Target, a DUF1491 domain-containing protein from Hyphomonadaceae: MPTQIWVEALIRRAQLAGAAGFVVHAGDAARGDVVIKVADLSGGARVYVPRTGMDGCRRFAALDAQGVGPDEASADDYFNRARQRDADVWLVEIEDPQGRHFLTEPVEP

Starting binder, a 78-residue minibinder: QSYYKYYYEKYGGEFDAMSAVHVLDNAEIIGWSREEILKQFDRRRGKALKAAKGDEEKIKKIIELYEEVKKRIKEKYN

Predicted complex (target, then binder):
Amino acid sequence: MPTQIWVEALIRRAQLAGAAGFVVHAGDAARGDVVIKVADLSGGARVYVPRTGMDGCRRFAALDAQGVGPDEASADDYFNRARQRDADVWLVEIEDPQGRHFLTEPVEP
Amino acid sequence: QSYYKYYYEKYGGEFDAMSAVHVLDNAEIIGWSREEILKQFDRRRGKALKAAKGDEEKIKKIIELYEEVKKRIKEKYN
Repeated sequence: MPTQIWVEALIRRAQLAGAAGFVVHAGDAARGDVVIKVADLSGGARVYVPRTGMDGCRRFAALDAQGVGPDEASADDYFNRARQRDADVWLVEIEDPQGRHFLTEPVEP
Repeated sequence: QSYYKYYYEKYGGEFDAMSAVHVLDNAEIIGWSREEILKQFDRRRGKALKAAKGDEEKIKKIIELYEEVKKRIKEKYN
């Protein structure tokens, strides 16, 4: 699945549940990597990045243990660093007071 | 069909201010009031300008896009 289509589907899932979705930076449409920020609109945020599972399937990990979050400023700092490292990366923000990420892949603790 | 896709094609996909156009898609799908749409629009504009960090070329493009989006908001939700 092209990255742009995957991102559009993620944002649509969020919107249908009443959460807002935004592309902060558009990366390579076919094969760009993705970084997902979920902001709770109360000053908190979490960042999710893709990982390869033991079965070779994609999953996501929250970056809490690496000091990204729980404040939105640290999540924004990570977004800036990711953008500088990889111009082809997609930076996606979901805004939801419940902090939902709407990912369909497994999410590691 | 979506506002994001229309503006993505118009601006070539490399324009970091694309989040403004999601205000239009979000508003339609979620059902935001006109007041909430304008509040969200102003907030996204502020974030985009802050991220540009004084880059005059980016700032000019952000202003142009956001003025176009604001006009659409006024026309559709007036």

The site centers on the target's strand from Ala20 to His25. Beside it lie a helix carrying Ile11 and Gln15 and a charged patch that includes Lys37, Glu72, Glu93 and Glu95. The binder's second helix meets the strand and the target's helix, while its third helix faces the charged patch. All structures and binding effects here are computational predictions, with no experimental measurements behind them.

## Design 1

Binder Tyr8, in the first helix, packs against target Ala26. Is Tyr8Asn expected to enhance or reduce affinity?

Prediction: It is expected to reduce affinity sharply. No reliable binding pose emerges. The small, polar asparagine probably cannot replace the ring's packing, either against the target or within the binder.

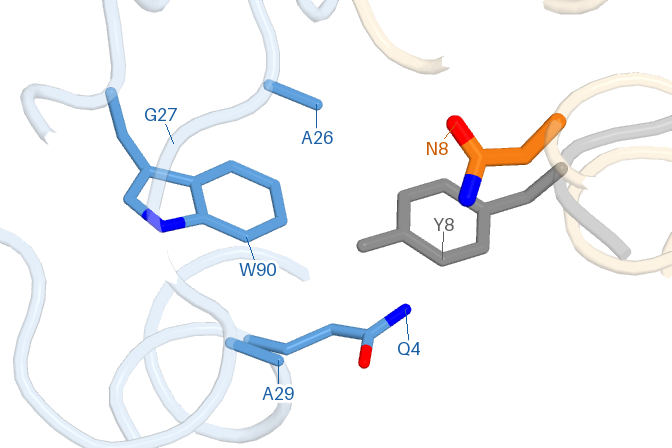
Tyr8Asn on the earlier pose near target Ala26, Gly27 and Trp90, with the old side chain gray, the new one orange and target residues blue. Each close-up shows one of several predicted models, with close polar atoms joined by dashes; only those that persist from model to model count as bonds in the text.

## Design 2

Binder Asp25, in the second helix, only grazes target Gln15. Is Asp25Thr predicted to reduce the binder's affinity?

Prediction: No, it raises the computed affinity, and this design becomes the running best. Thr25 hydrogen-bonds to Gln15, suggesting that a neutral hydroxyl suits that amide better here than a carboxylate does. Elsewhere, binder Met18 gains packing on target Val23 as binder Tyr4 loses it, and binder Arg43 forms a salt bridge with target Glu72.

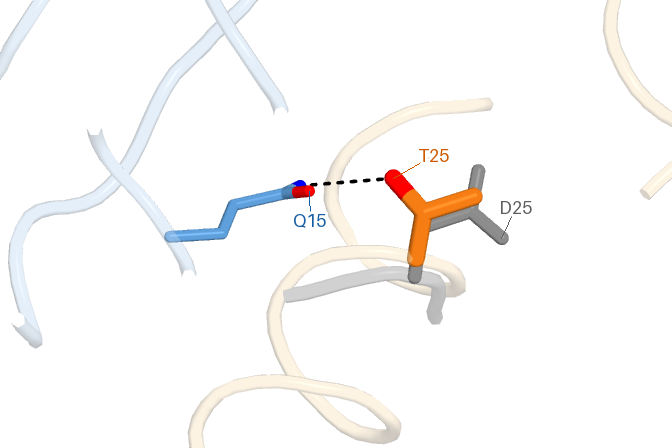
Asp25Thr beside target Gln15.

## Design 3

Binder Asn26, in the second helix, packs on target Ala20 and hydrogen-bonds to Gln15 and the backbone of Gly21. Does Asn26Tyr compromise modelled recognition of the target?

Prediction: Yes, severely. The binder has no dependable placement. A bulky ring probably cannot fit where the short amide links the target's helix and strand.

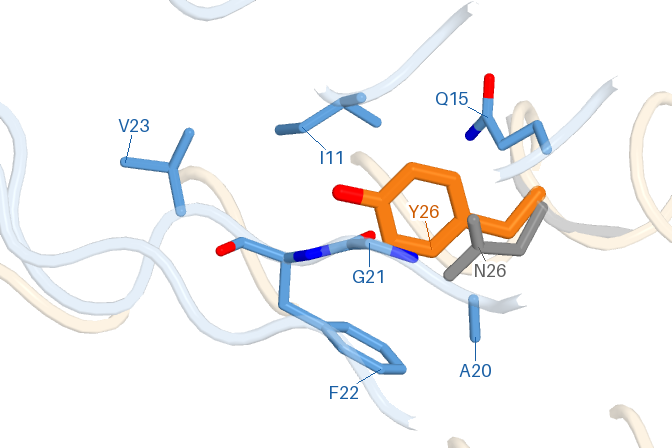
Asn26Tyr on the earlier pose, with target Gln15, Ala20 and Gly21.

## Design 4

Binder Glu14, in the loop before the second helix, has no lasting target contact. True or false: compared with the running best, Glu14Asp changes predicted binding very little.

Prediction: False; binding deteriorates. Asp14 makes no steady contact either, but the pose shifts. Binder Asp16 and Arg43 lose salt bridges to target Arg83 and Glu72, respectively, and binder Ser19 loses a backbone hydrogen bond with target Val23. The effect is presumably indirect, perhaps through the loop's shape.

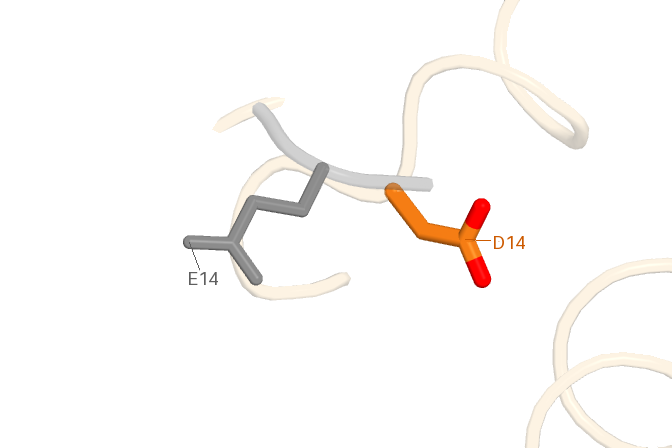
Glu14Asp with the old binder overlaid on the new pose, and no target residue near enough to draw.

## Design 5

Binder Ile29, in the second helix, rests against target Arg12, Gln15 and Leu16. Should Ile29Leu be expected to enhance or reduce affinity?

Prediction: A large reduction is expected, and the pose becomes uncertain. Leucine matches isoleucine in size and hydrophobicity but branches farther from the backbone, so the fit against the target's helix may depend on exact shape.

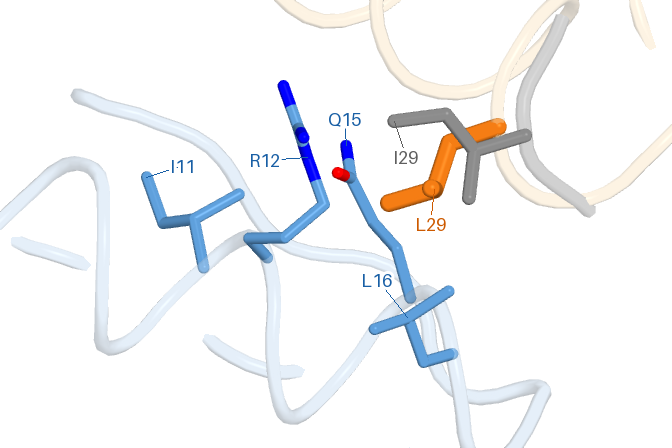
Ile29Leu on the earlier pose, facing target Arg12, Gln15 and Leu16.

## Design 6

The running best retains Ile29 and its packing on the target's helix. Does Ile29Phe lower the binder's computed affinity?

Prediction: Yes, it lowers it greatly. No convincing complex forms. Like leucine, phenylalanine lacks isoleucine's branch near the backbone, which supports the idea that hydrophobicity alone is not enough here.

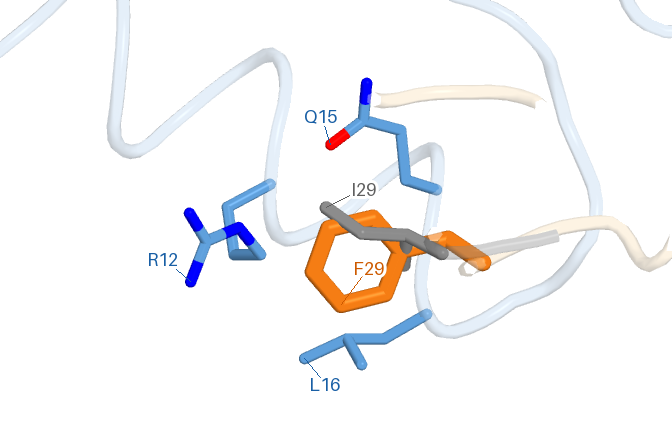
Ile29Phe on the earlier pose, next to target Arg12, Gln15 and Leu16.

## Design 7

Binder Asn26 bridges target Gln15 and the Gly21 backbone while touching Ala20. Is Asn26Gln predicted to compromise recognition?

Prediction: Yes, recognition suffers badly, and no pose can be trusted. Glutamine keeps the amide but adds a methylene, probably carrying it past its partners. Together with the tyrosine result, this suggests that the position has room only for a short side chain.

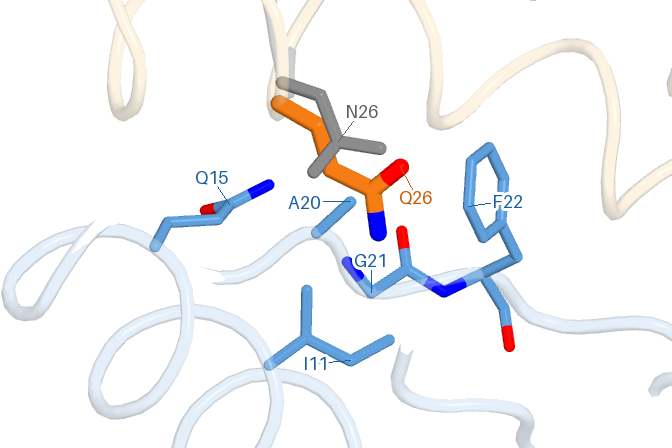
Asn26Gln on the earlier pose, among target Gln15, Ala20 and Gly21.

## Design 8

Binder Arg44, in the third helix, lies against target Phe22 and forms salt bridges with Glu93 and Glu95. True or false: Arg44Asp leaves modelled binding close to that of the running best.

Prediction: False; binding deteriorates steeply. The binder finds no well-defined position. Aspartate likely sacrifices both the salt bridges and the reach to Phe22, while bringing negative charge toward the glutamates.

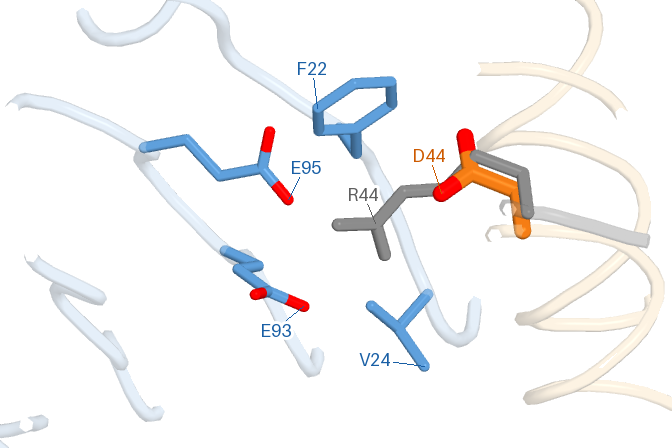
Arg44Asp on the earlier pose, with target Phe22, Glu93 and Glu95.

## Design 9

Binder Ile30, late in the second helix, packs on target Gly18 and Ala20. Is Ile30Gln expected to strengthen or weaken affinity?

Prediction: It is expected to weaken affinity greatly. The binder adopts a different pose, in which Gln30 touches target Ile11 and hydrogen-bonds to Gln15 and the Gly21 backbone. These were Asn26's hydrogen-bond partners, so the new bonds probably reflect a displaced helix and add little to the original interface.

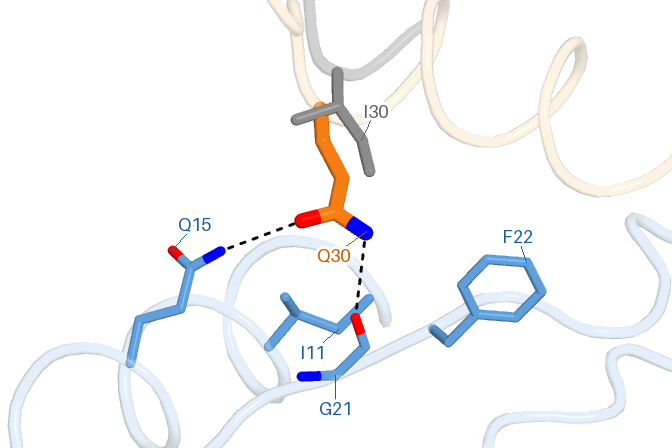
Ile30Gln with the old binder overlaid on the new pose, near target Ile11, Gln15 and Gly21.

## Design 10

Binder Gln40, in the third helix, lightly brushes target Phe22 and Glu95. Does Gln40Glu reduce the binder's predicted affinity?

Prediction: Yes, by a wide margin. Glu40 puts a negative charge close to Glu95. Because the side chain's shape hardly changes, repulsion is the likely cause.

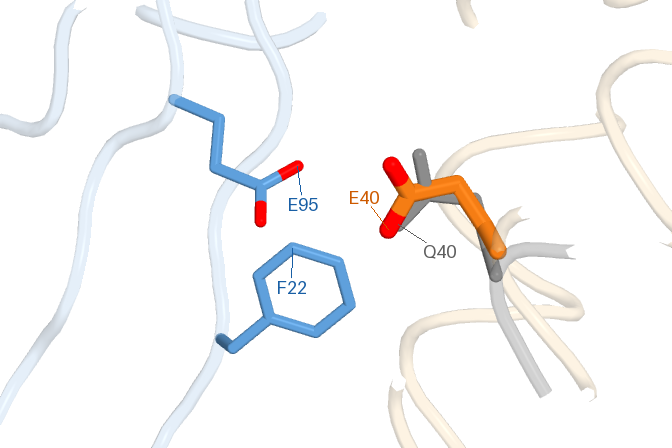
Gln40Glu beside target Phe22 and Glu95.

## Design 11

Glu14 remains in the binder's loop, without a steady partner on the target. Is recognition expected to suffer with Glu14Leu?

Prediction: Yes, it suffers heavily, with no credible pose. Direct contacts do not explain this. Since aspartate also fares worse than glutamate, both length and polarity may matter to the loop.

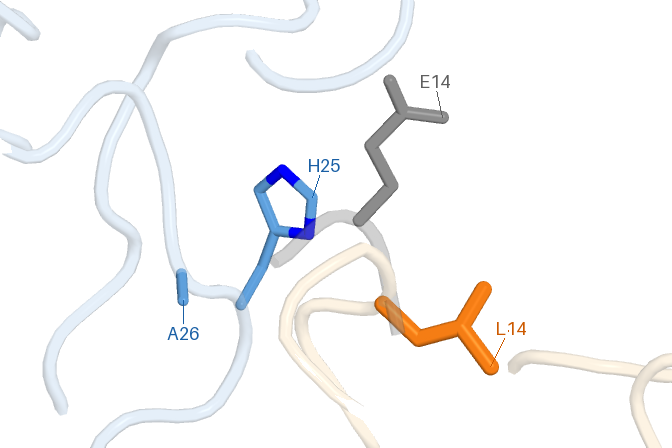
Glu14Leu on the earlier pose, near target His25 and Ala26.

## Design 12

Binder Arg44 pairs with target Glu93 and Glu95 and packs on Phe22. True or false: relative to the running best, Arg44Ile makes little difference to computed binding.

Prediction: False; binding falls off sharply, and the binder's placement is unresolved. Isoleucine is uncharged, so repulsion cannot account for both substitutions here. Losing arginine's reach and positive charge is the likelier shared cause.

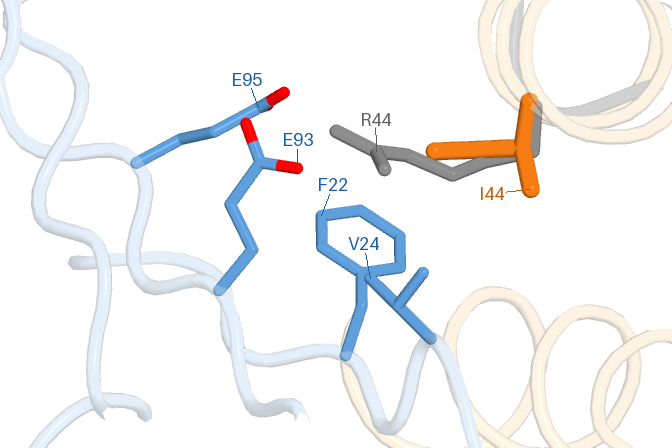
Arg44Ile on the earlier pose, facing target Phe22, Glu93 and Glu95.

## Design 13

Binder His22, in the second helix, packs against target Ile11, Gly21, Phe22 and Val23. Is His22Gln expected to enhance or reduce affinity?

Prediction: It is expected to enhance affinity greatly. This design, which keeps Asp25Thr, becomes the running best. Gln22 still packs on Phe22 and Val23 and adds a hydrogen bond to the Val23 backbone. A flexible amide can probably meet the strand's backbone at an angle the histidine ring cannot.

Binder Gln40 also gains a hydrogen bond to target Glu95, and binder Arg43 packs on target Leu41, though it comes near the like-charged Lys37. The improvement comes despite losing the binder-to-target links from Asp16 to Arg83, from Thr25 to Gln15, and between the Ser19 and Val23 backbones.

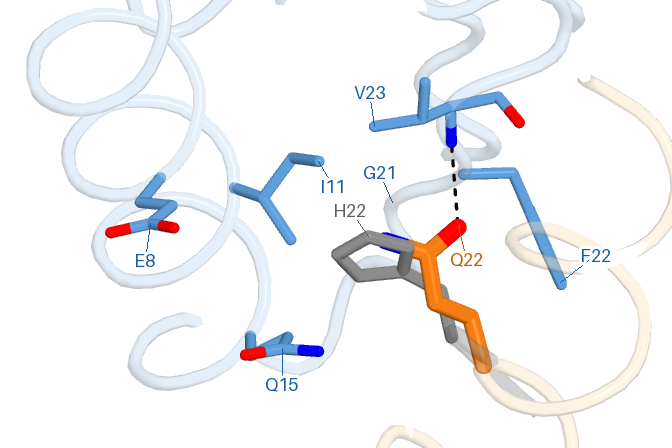
His22Gln with target Ile11, Gly21, Phe22 and Val23.

## Design 14

Binder Gly13, in the loop before the second helix, makes no persistent contact with the target. Does Gly13Pro reduce the binder's modelled affinity?

Prediction: Yes, drastically. No reliable pose is found, and no direct contact accounts for it. Glycine allows backbone angles that proline forbids, so the change may distort the turn that positions the second helix.

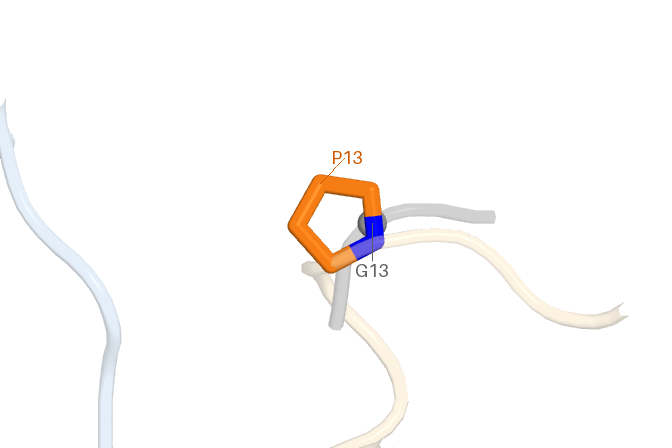
Gly13Pro on the earlier pose, with no target residue close enough to show.

## Design 15

In the running best, binder Ile30 still sits on target Gly18 and Ala20. Is Ile30Trp predicted to compromise recognition?

Prediction: Yes, recognition is severely compromised, and the complex has no settled arrangement. Glycine and alanine let the binder approach the target's backbone closely, probably leaving too little space for an indole ring.

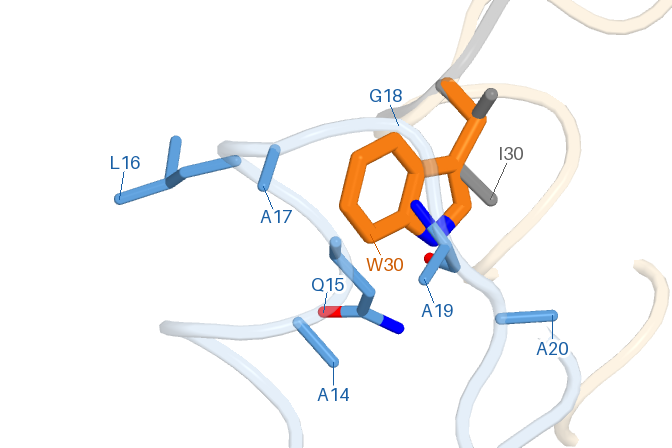
Ile30Trp on the earlier pose, by target Gln15, Gly18 and Ala20.

## Design 16

Binder Ile30 covers the small target residues Gly18 and Ala20. True or false: compared with the running best, Ile30Phe barely alters expected binding.

Prediction: False; binding is far poorer, with no trustworthy pose. Glutamine, tryptophan and phenylalanine all fall well short here, suggesting that this spot needs a side chain that is both compact and nonpolar.

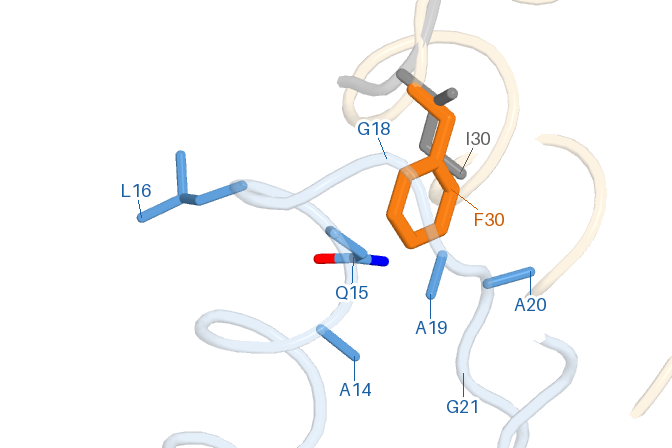
Ile30Phe on the earlier pose, alongside target Gly18, Ala19 and Ala20.

## What the target favors

The best design overall is Design 13, carrying His22Gln + Asp25Thr. It is predicted to bind far better than the starting binder, and its interface is modelled with confidence.

Its sequence: QSYYKYYYEKYGGEFDAMSAVQVLTNAEIIGWSREEILKQFDRRRGKALKAAKGDEEKIKKIIELYEEVKKRIKEKYN

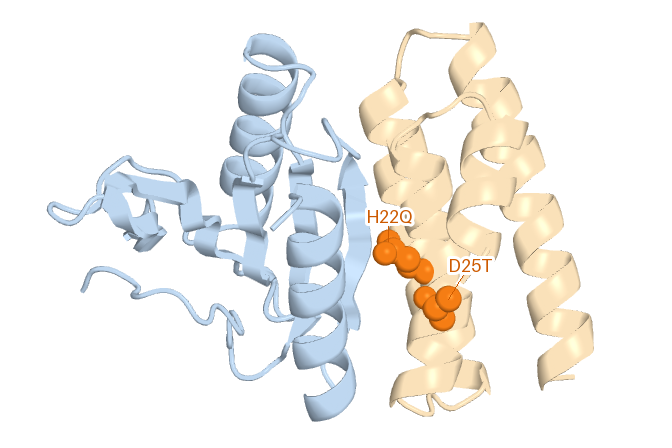
The final complex, with the target pale blue, the binder pale orange and the changed side chains Gln22 and Thr25 as orange spheres.

The predictions favor a binder helix that hydrogen-bonds to the backbone of the target's strand. Binder position 22 prefers glutamine, which reaches target Val23, and position 26 prefers the shorter asparagine, which links target Gly21 and Gln15. Threonine is favored over aspartate at 25, although its hydrogen bond to Gln15 does not persist in the best design.

Compact nonpolar packing supports these bonds, with binder Ile29 on target Gln15 and binder Ile30 on target Gly18 and Ala20. Binder Phe15, Met18, Ser19 and Trp32 also line the strand, but their importance is untested. At the charged patch, the predictions favor a long, positive Arg44 against target Phe22, Glu93 and Glu95, and a neutral Gln40 beside Glu95. Binder Arg43 and Lys47 add further salt bridges.

The changes to avoid, by these predictions, are longer side chains at binder position 26, aromatic rings at 29 or 30, leucine at 29, glutamine at 30, negative charge at 40 and loss of arginine at 44. Binder Tyr8, Gly13 and Glu14 are also best kept, even though the two loop residues make no steady contact with the target.